# Substitutions at an antibody interface with a HIRAN domain protein

The target, a HIRAN domain-containing protein from Chromatiaceae: MSHPQRPAASVHEPCLDEAIIGRHLVIQRSRLAGFRHHEAPALLPALRAGSHLTLTAERDNPHDDDAVAIHWQGHMLGYLPRGENLVVARLLARQRRLSARIRRLVPDAEHNQRLQIEVLMH

The starting antibody Fv: VH: QVQLQQSGAELVRPGTSVKVSCKASGYSITSAIMQWIKQRPGQGLEWIGVIYVGSDYIDYNANFKGKATLTADKSSSIVYMQLSSLTSDDSAVYFCARWNYREITAIDYWGQGTTLTVSS VL: DVVMTQTPLSLPVSLGDQASISCSSSQSFVESNGNLKIHWYLQKPGQSPKLLIYKLSKRFSGVPDRFSGSGSGTYFTLKISRVEAEDLGVYFCSQQREYPFTFGGGTKLEIK

A model of the two together, with the target as the first chain:
């Protein structure tokens, strides 16, 4: 039963500086899931590294009760990947203060690799 | 008022190149995303590509890669489209158009169009 | 690419008639808030297209309330409750959720 983990499922590009700036801790770096199905494709020209993102737990999602939605300025961009959303979903359920930001834009990559995000805990 | 003023009609020979300009006024060119659209007589609208001057983002419809080149002059608020290796299939009206990403998330204003005629 | 298909190609009307124009997409559109990136444009003779309806059903500035848009999934409709002379021209639907932005083939609204 070896189901190979694709290297492309590796969601961490070059590491961020691990320095904790003020009251923030980077707890996760992930790609955006569902890129092609939401607003991110048309918005890509206006997105940039450092753009602030918001996280919303979708506990009533019929396909994944750990789903975490990601918005930019009220625009739905997509989700944290299914294999990488459990910790964030649990922290949100416990009302921890989390935020996210765009880590990297890779416009030449495959759609699911074009937008890389990081999650911050306050 | 938002205005997109395009350069005038062109009559050119096959195998040459042409450069169409689009001057934006009434808004900051860095606050919206500029599109280019082709319309042949009696036919629909075909998206050519996008340029966002604020981030230097450019992308093209696969059908226009190698045909169209988008550039901009930030200081003059002008966007350009160059079409190369012209053939009769390139005869059309070409529009620049502003895509408003904030509330509308749609093309909200169009230039007046530039008619290109490629004649042997 | 998302293909947008319009019907009818030509829609002859008398002034004061109701008009209905349909557009279908090769992919489903779903948004929790109903703000589908489906838009309608009117191109009058000799003019550039002008935005009429955005996000499925919202009227752009200056557009009369006789224009309404609706739909879901893969099927969308523009309705004009009473056609006036200024409404004549070619109507295009468009999806602008993703590049390439795509347009329907157009519907010519014309008298008689």

The site centered on the target's largely helical stretch from Arg36 to Ala46, with Trp72 and His75 on nearby strands. The heavy chain covered a nonpolar patch around Leu43, Pro45 and Ala46, while the light chain met Ala42 and formed salt bridges with Arg36 and Glu39. All structures and binding outcomes here were computed, not measured.

Antibody residues carry H: for the heavy chain or L: for the light, numbered sequentially along each chain, and target residues have no prefix. Each step was made from the baseline, the best design up to that point, and compared with it.

## The loops around Pro45 and Ala42

Step 1 changed H:tyrosine 52 to isoleucine and H:tyrosine 57 to tryptophan, a pair predicted to be harmless but no improvement. These CDR-H2 tyrosines had both rested on Pro45, with H:Tyr52 also reaching Ala46 and H:Tyr57 reaching Leu44 and Pro107. The variant docked differently, placing H:Ile52 against Ala42 and Leu43, and H:Trp57 against Leu43, Ala46, Trp72 and His75. One set of largely nonpolar contacts had apparently been traded for another, and the baseline stayed.

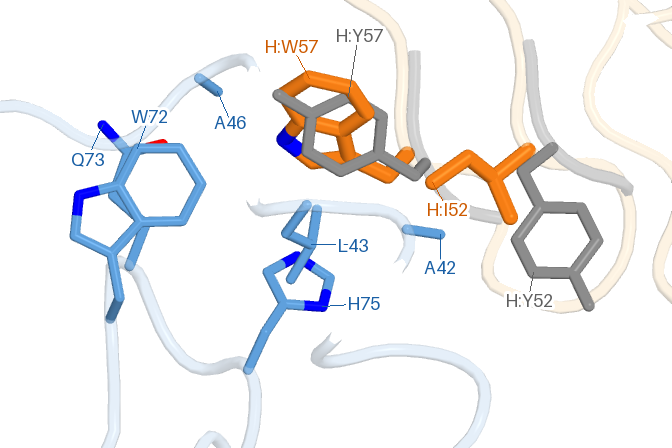
H:tyrosine 52 to isoleucine and H:tyrosine 57 to tryptophan near Ala42, Leu43 and Trp72, with the old binder laid onto the new pose, old side chains gray, new ones orange and target residues blue. Only one of the repeated predictions is pictured each time, with dashes for its possible hydrogen bonds; the discussion ignores those that don't recur across predictions.

Step 2, H:isoleucine 33 to glycine, was strongly disfavored by the calculation. The CDR-H1 isoleucine had lain against Pro45, and without it the antibody could not be placed reliably. Glycine has no side chain and loosens the backbone, so both lost packing and a more mobile loop may have contributed.

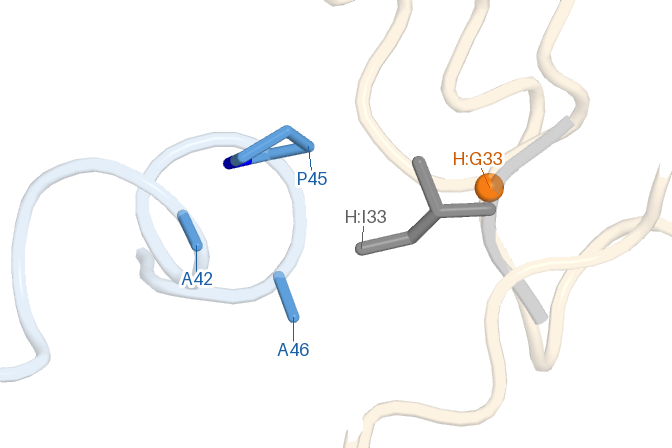
H:isoleucine 33 to glycine, overlaid on the baseline pose beside Ala42, Pro45 and Ala46.

In step 3, L:tyrosine 99 to lysine was expected to hurt badly. This CDR-L3 tyrosine had covered Ala42 and Pro45 and hydrogen-bonded to the Ala42 backbone. The variant had no dependable binding arrangement, plausibly because a flexible, charged chain is a poor replacement for a ring on a nonpolar surface.

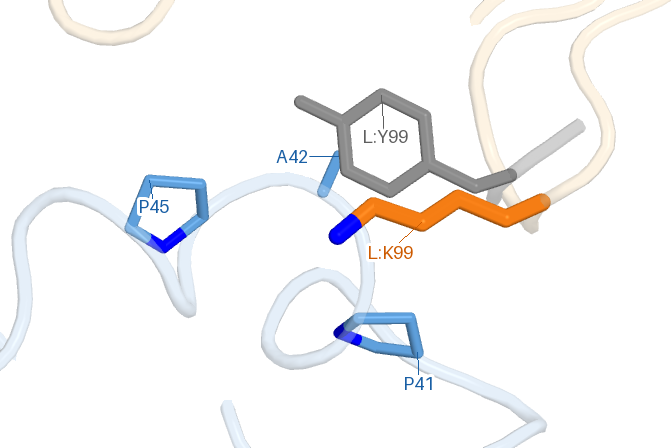
L:tyrosine 99 to lysine, overlaid on the baseline pose beside Pro41, Ala42 and Pro45.

Step 4 combined H:tyrosine 57 to asparagine with H:tryptophan 99 to alanine and was predicted to be very harmful. It removed one aromatic side chain from Leu44, Pro45 and Pro107 and another, in CDR-H3, from Ala42 and Leu43. No convincing complex emerged. The smaller residues probably left too much nonpolar surface uncovered, though neither could be blamed alone.

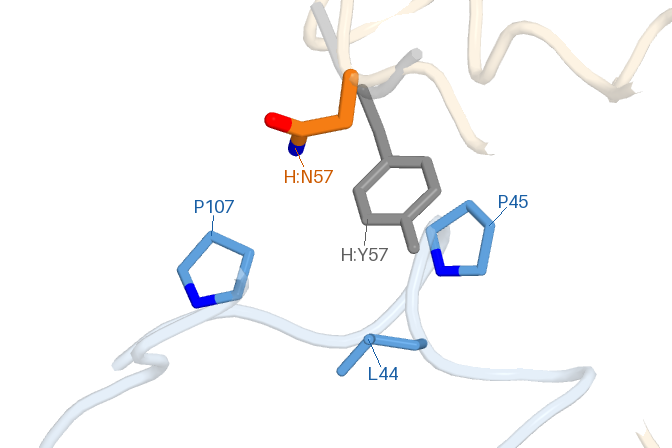
H:tyrosine 57 to asparagine, overlaid on the baseline pose beside Leu44, Pro45 and Pro107.

Step 5 changed H:valine 50 to tyrosine, which the calculation disfavored. The CDR-H2 valine had only grazed Pro45, and with tyrosine the docking became uncertain. A light contact need not mean spare room, and the ring may have crowded its neighbors.

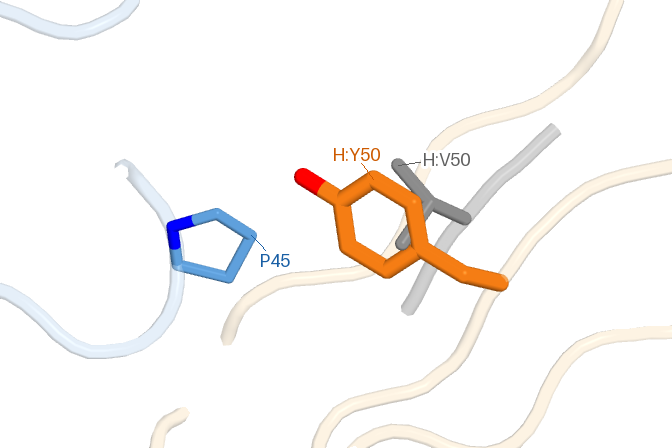
H:valine 50 to tyrosine beside Pro45.

For step 6, H:serine 31 to asparagine and H:tyrosine 52 to serine were together expected neither to help nor to hurt. Position H:31 in CDR-H1 made no lasting contact with either side chain. H:Ser52 gave up Ala46 but still touched Pro45 and gained a hydrogen bond to its backbone, perhaps offsetting the missing ring. Neither substitution was kept.

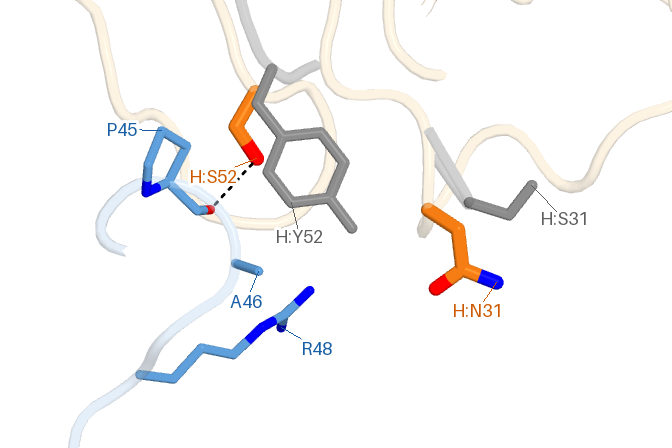
H:serine 31 to asparagine and H:tyrosine 52 to serine, shown with Pro45, Ala46 and Arg48.

Step 7 paired H:threonine 105 to proline with L:arginine 97 to lysine and was predicted to be harmful. H:Thr105 in CDR-H3 had brushed Glu39 and His75, while L:Arg97 in CDR-L3 had skimmed Arg36, His37, His38, Pro41 and Ala42. The antibody shifted, leaving H:Pro105 in faint contact with Asn112 and L:Lys97 with Pro45. Proline may have reshaped its loop, but the two effects were not separated.

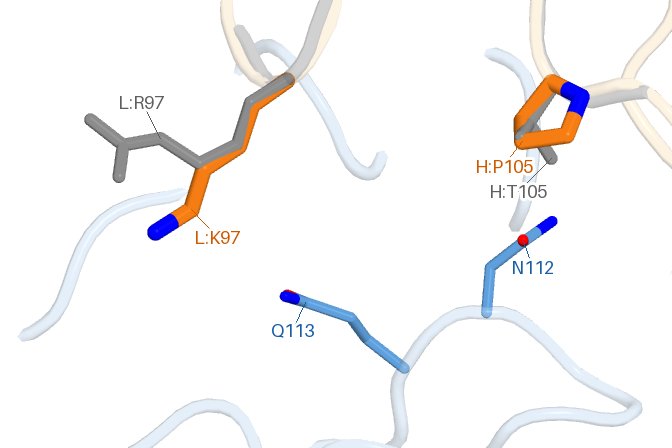
H:threonine 105 to proline and L:arginine 97 to lysine, shown with Asn112 and Gln113 and the old binder laid onto the new pose.

Step 8, H:tyrosine 57 to aspartate with L:tyrosine 99 to valine, was heavily disfavored by the calculation. Both rings had bordered Pro45, and no reliable placement survived their loss. Aspartate likely suited the Leu44 and Pro107 surface poorly, while valine lacked tyrosine's reach and hydroxyl.

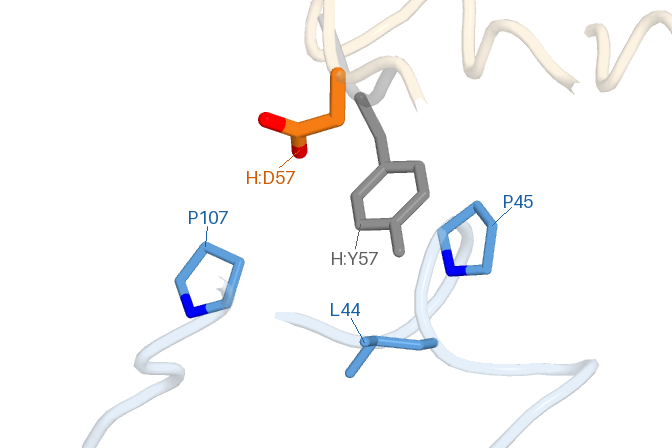
H:tyrosine 57 to aspartate, overlaid on the baseline pose beside Leu44, Pro45 and Pro107.

In step 9, H:serine 55 to glutamate and H:tyrosine 57 to proline were expected to hurt severely. The serine had hydrogen-bonded to the Pro45 backbone, close to where the tyrosine packed, and the variant's position could not be settled. Charged glutamate cannot donate a hydrogen bond as serine can, and proline may have distorted CDR-H2. The starting design remained the baseline.

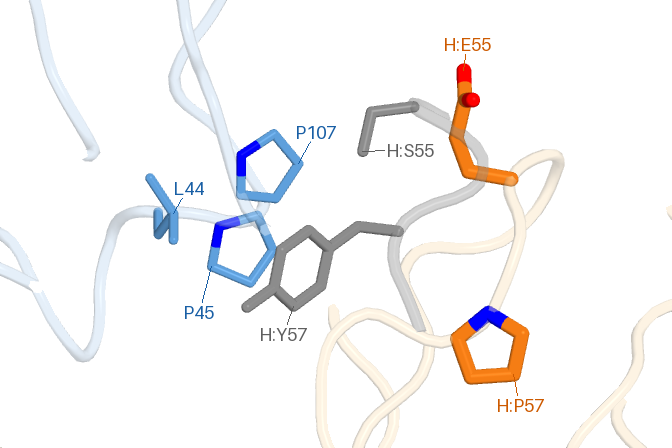
H:serine 55 to glutamate and H:tyrosine 57 to proline, overlaid on the baseline pose beside Leu44, Pro45 and Pro107.

## CDR-H3 and CDR-L3, from Trp72 to Arg36

Step 10 changed H:tyrosine 101 to phenylalanine, which the calculation favored. Either ring lay against Leu43, Ala46 and Trp72, with the residue's backbone hydrogen-bonded to His75, so the contacts alone did not explain the gain. Dropping the hydroxyl may have avoided the cost of burying a polar group in a nonpolar patch. This variant became the baseline.

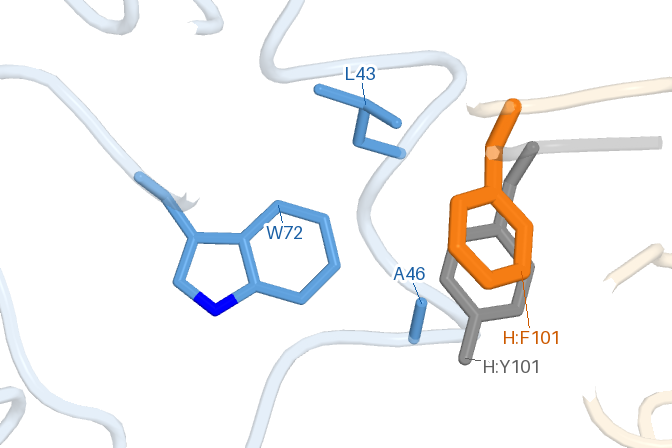
H:tyrosine 101 to phenylalanine beside Leu43, Ala46 and Trp72.

Step 11 combined H:tryptophan 99 to phenylalanine with L:arginine 97 to lysine and was predicted to be helpful. H:Phe99 kept the contact with Ala42 but not Leu43. In the current baseline, L:Arg97 had touched His37 and shared a backbone-to-backbone hydrogen bond with Ala42, but sat near the likewise positive Arg36. L:Lys97 preserved the first two contacts and hydrogen-bonded to the Arg36 backbone, although L:Glu31 lost a hydrogen bond to His38.

Lysine is also positive, so any relief from repulsion probably came from where its charge sat. The same substitution had appeared in step 7 with another partner and baseline, a reason to credit only the pair. Both substitutions were carried forward.

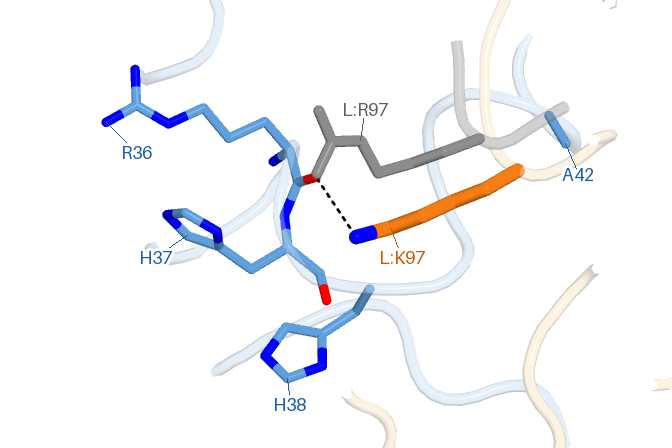
L:arginine 97 to lysine beside Arg36, His37, His38 and Ala42.

In step 12, H:phenylalanine 101 to tyrosine and L:lysine 97 to leucine were expected to hurt. The restored tyrosine made the same contacts as phenylalanine. L:Leu97 held the backbone bond to Ala42 but lost Arg36 and His37, and H:Arg102 lost its backbone hydrogen bond to His75. The returning hydroxyl and the missing lysine amine could each have contributed, and neither substitution was kept.

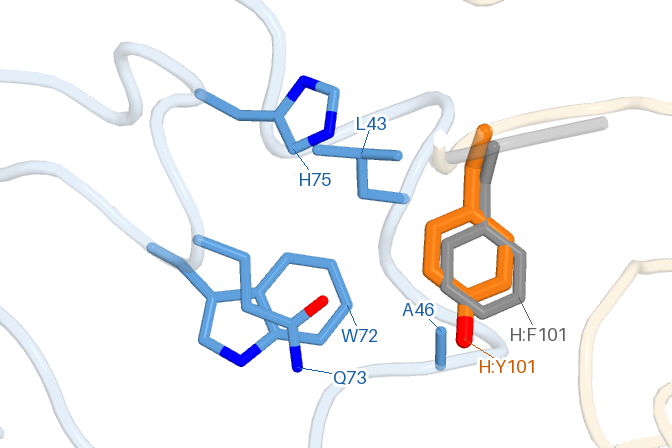
H:phenylalanine 101 to tyrosine beside Leu43, Ala46, Trp72 and His75.

## The rim near Arg48, His38 and Glu39

Step 13, H:serine 55 to threonine with L:serine 32 to tyrosine, was favored by the calculation. Threonine retained the hydrogen bond to the Pro45 backbone and added packing against Ala46 and Arg48, plausibly through its extra methyl group. In CDR-L1, where serine had made no consistent contact, L:Tyr32 reached His38 and Met76 and hydrogen-bonded to Glu58. Both entered the baseline.

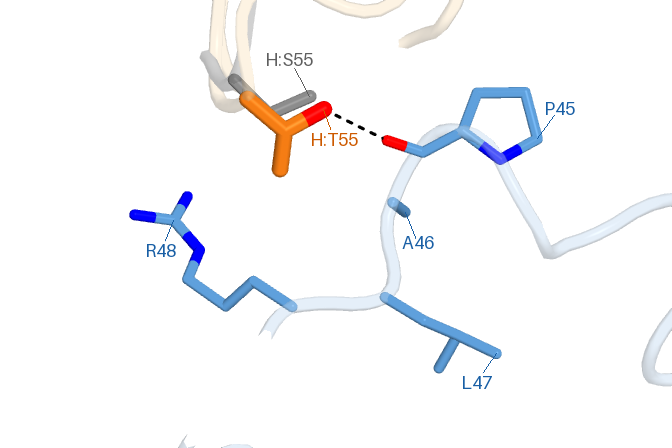
H:serine 55 to threonine beside Pro45, Ala46, Leu47 and Arg48.

Step 14 changed L:tyrosine 32 to threonine and was predicted to be harmless, without a gain. The shorter residue let go of His38, Met76 and Glu58, while H:Phe99 regained a contact with Ala42 that had lapsed. The tyrosine's contacts thus seemed dispensable, hinting that H:Thr55 mattered more in step 13, although it was never tried alone. The baseline kept L:Tyr32.

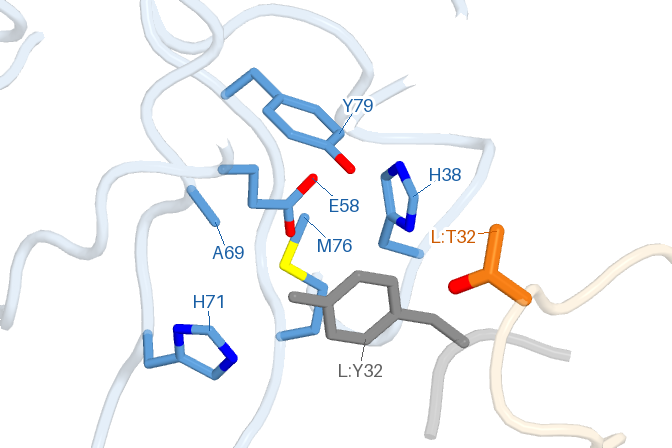
L:tyrosine 32 to threonine, shown with His38, Glu58, Met76 and Tyr79.

Step 15, H:threonine 105 to serine, was predicted to be very harmful and was not kept. The threonine had made only glancing contact with Glu39 and His75, yet removing its methyl group left no trustworthy docking. Such slight contacts did not explain the loss, though the branched side chain may have supported the shape of CDR-H3.

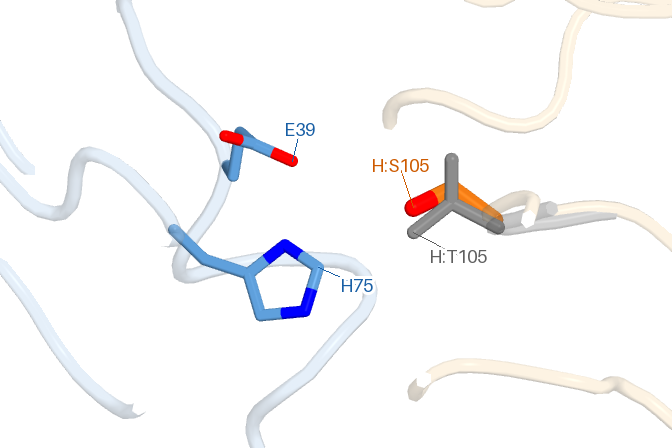
H:threonine 105 to serine, overlaid on the baseline pose beside Glu39 and His75.

## The whole interface

The best design came from step 13 and was strongly favored over the start by the calculation. It carried H:Thr55, H:Phe99, H:Phe101, L:Tyr32 and L:Lys97, and its interface was modelled with moderate confidence.

Its sequence was: VH: QVQLQQSGAELVRPGTSVKVSCKASGYSITSAIMQWIKQRPGQGLEWIGVIYVGTDYIDYNANFKGKATLTADKSSSIVYMQLSSLTSDDSAVYFCARFNFREITAIDYWGQGTTLTVSS VL: DVVMTQTPLSLPVSLGDQASISCSSSQSFVEYNGNLKIHWYLQKPGQSPKLLIYKLSKRFSGVPDRFSGSGSGTYFTLKISRVEAEDLGVYFCSQQKEYPFTFGGGTKLEIK

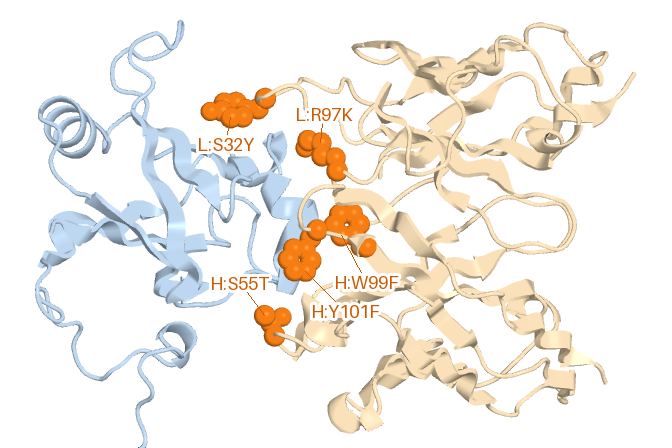
The whole final complex, with the target pale blue, the binder pale orange and side chains that differ from the start as orange spheres.

Against this target, the predictions favored nonpolar cover for Ala42 and Pro45, supplied by H:Ile33 and the rings of H:Tyr57, L:Tyr99 and L:Phe101. Position H:52 appeared more tolerant. Against Leu43, Ala46 and Trp72, they preferred phenylalanine to tyrosine at H:101, the only gain traced to a single substitution.

Around that core, the favored designs had a small hydroxyl-bearing residue at H:55 for the Pro45 backbone, and lysine at L:97 together with phenylalanine at H:99. The best also retained backbone hydrogen bonds from CDR-H3 to His75, and salt bridges from L:Lys37 to Glu39 and L:Glu98 to Arg36, although those two antibody residues were never varied. A ring at L:32 seemed optional.

The predictions argued against glycine at H:33, lysine at L:99, tyrosine at H:50, and combinations that removed the ring at H:57. They also favored keeping threonine at H:105, however little it touched the target.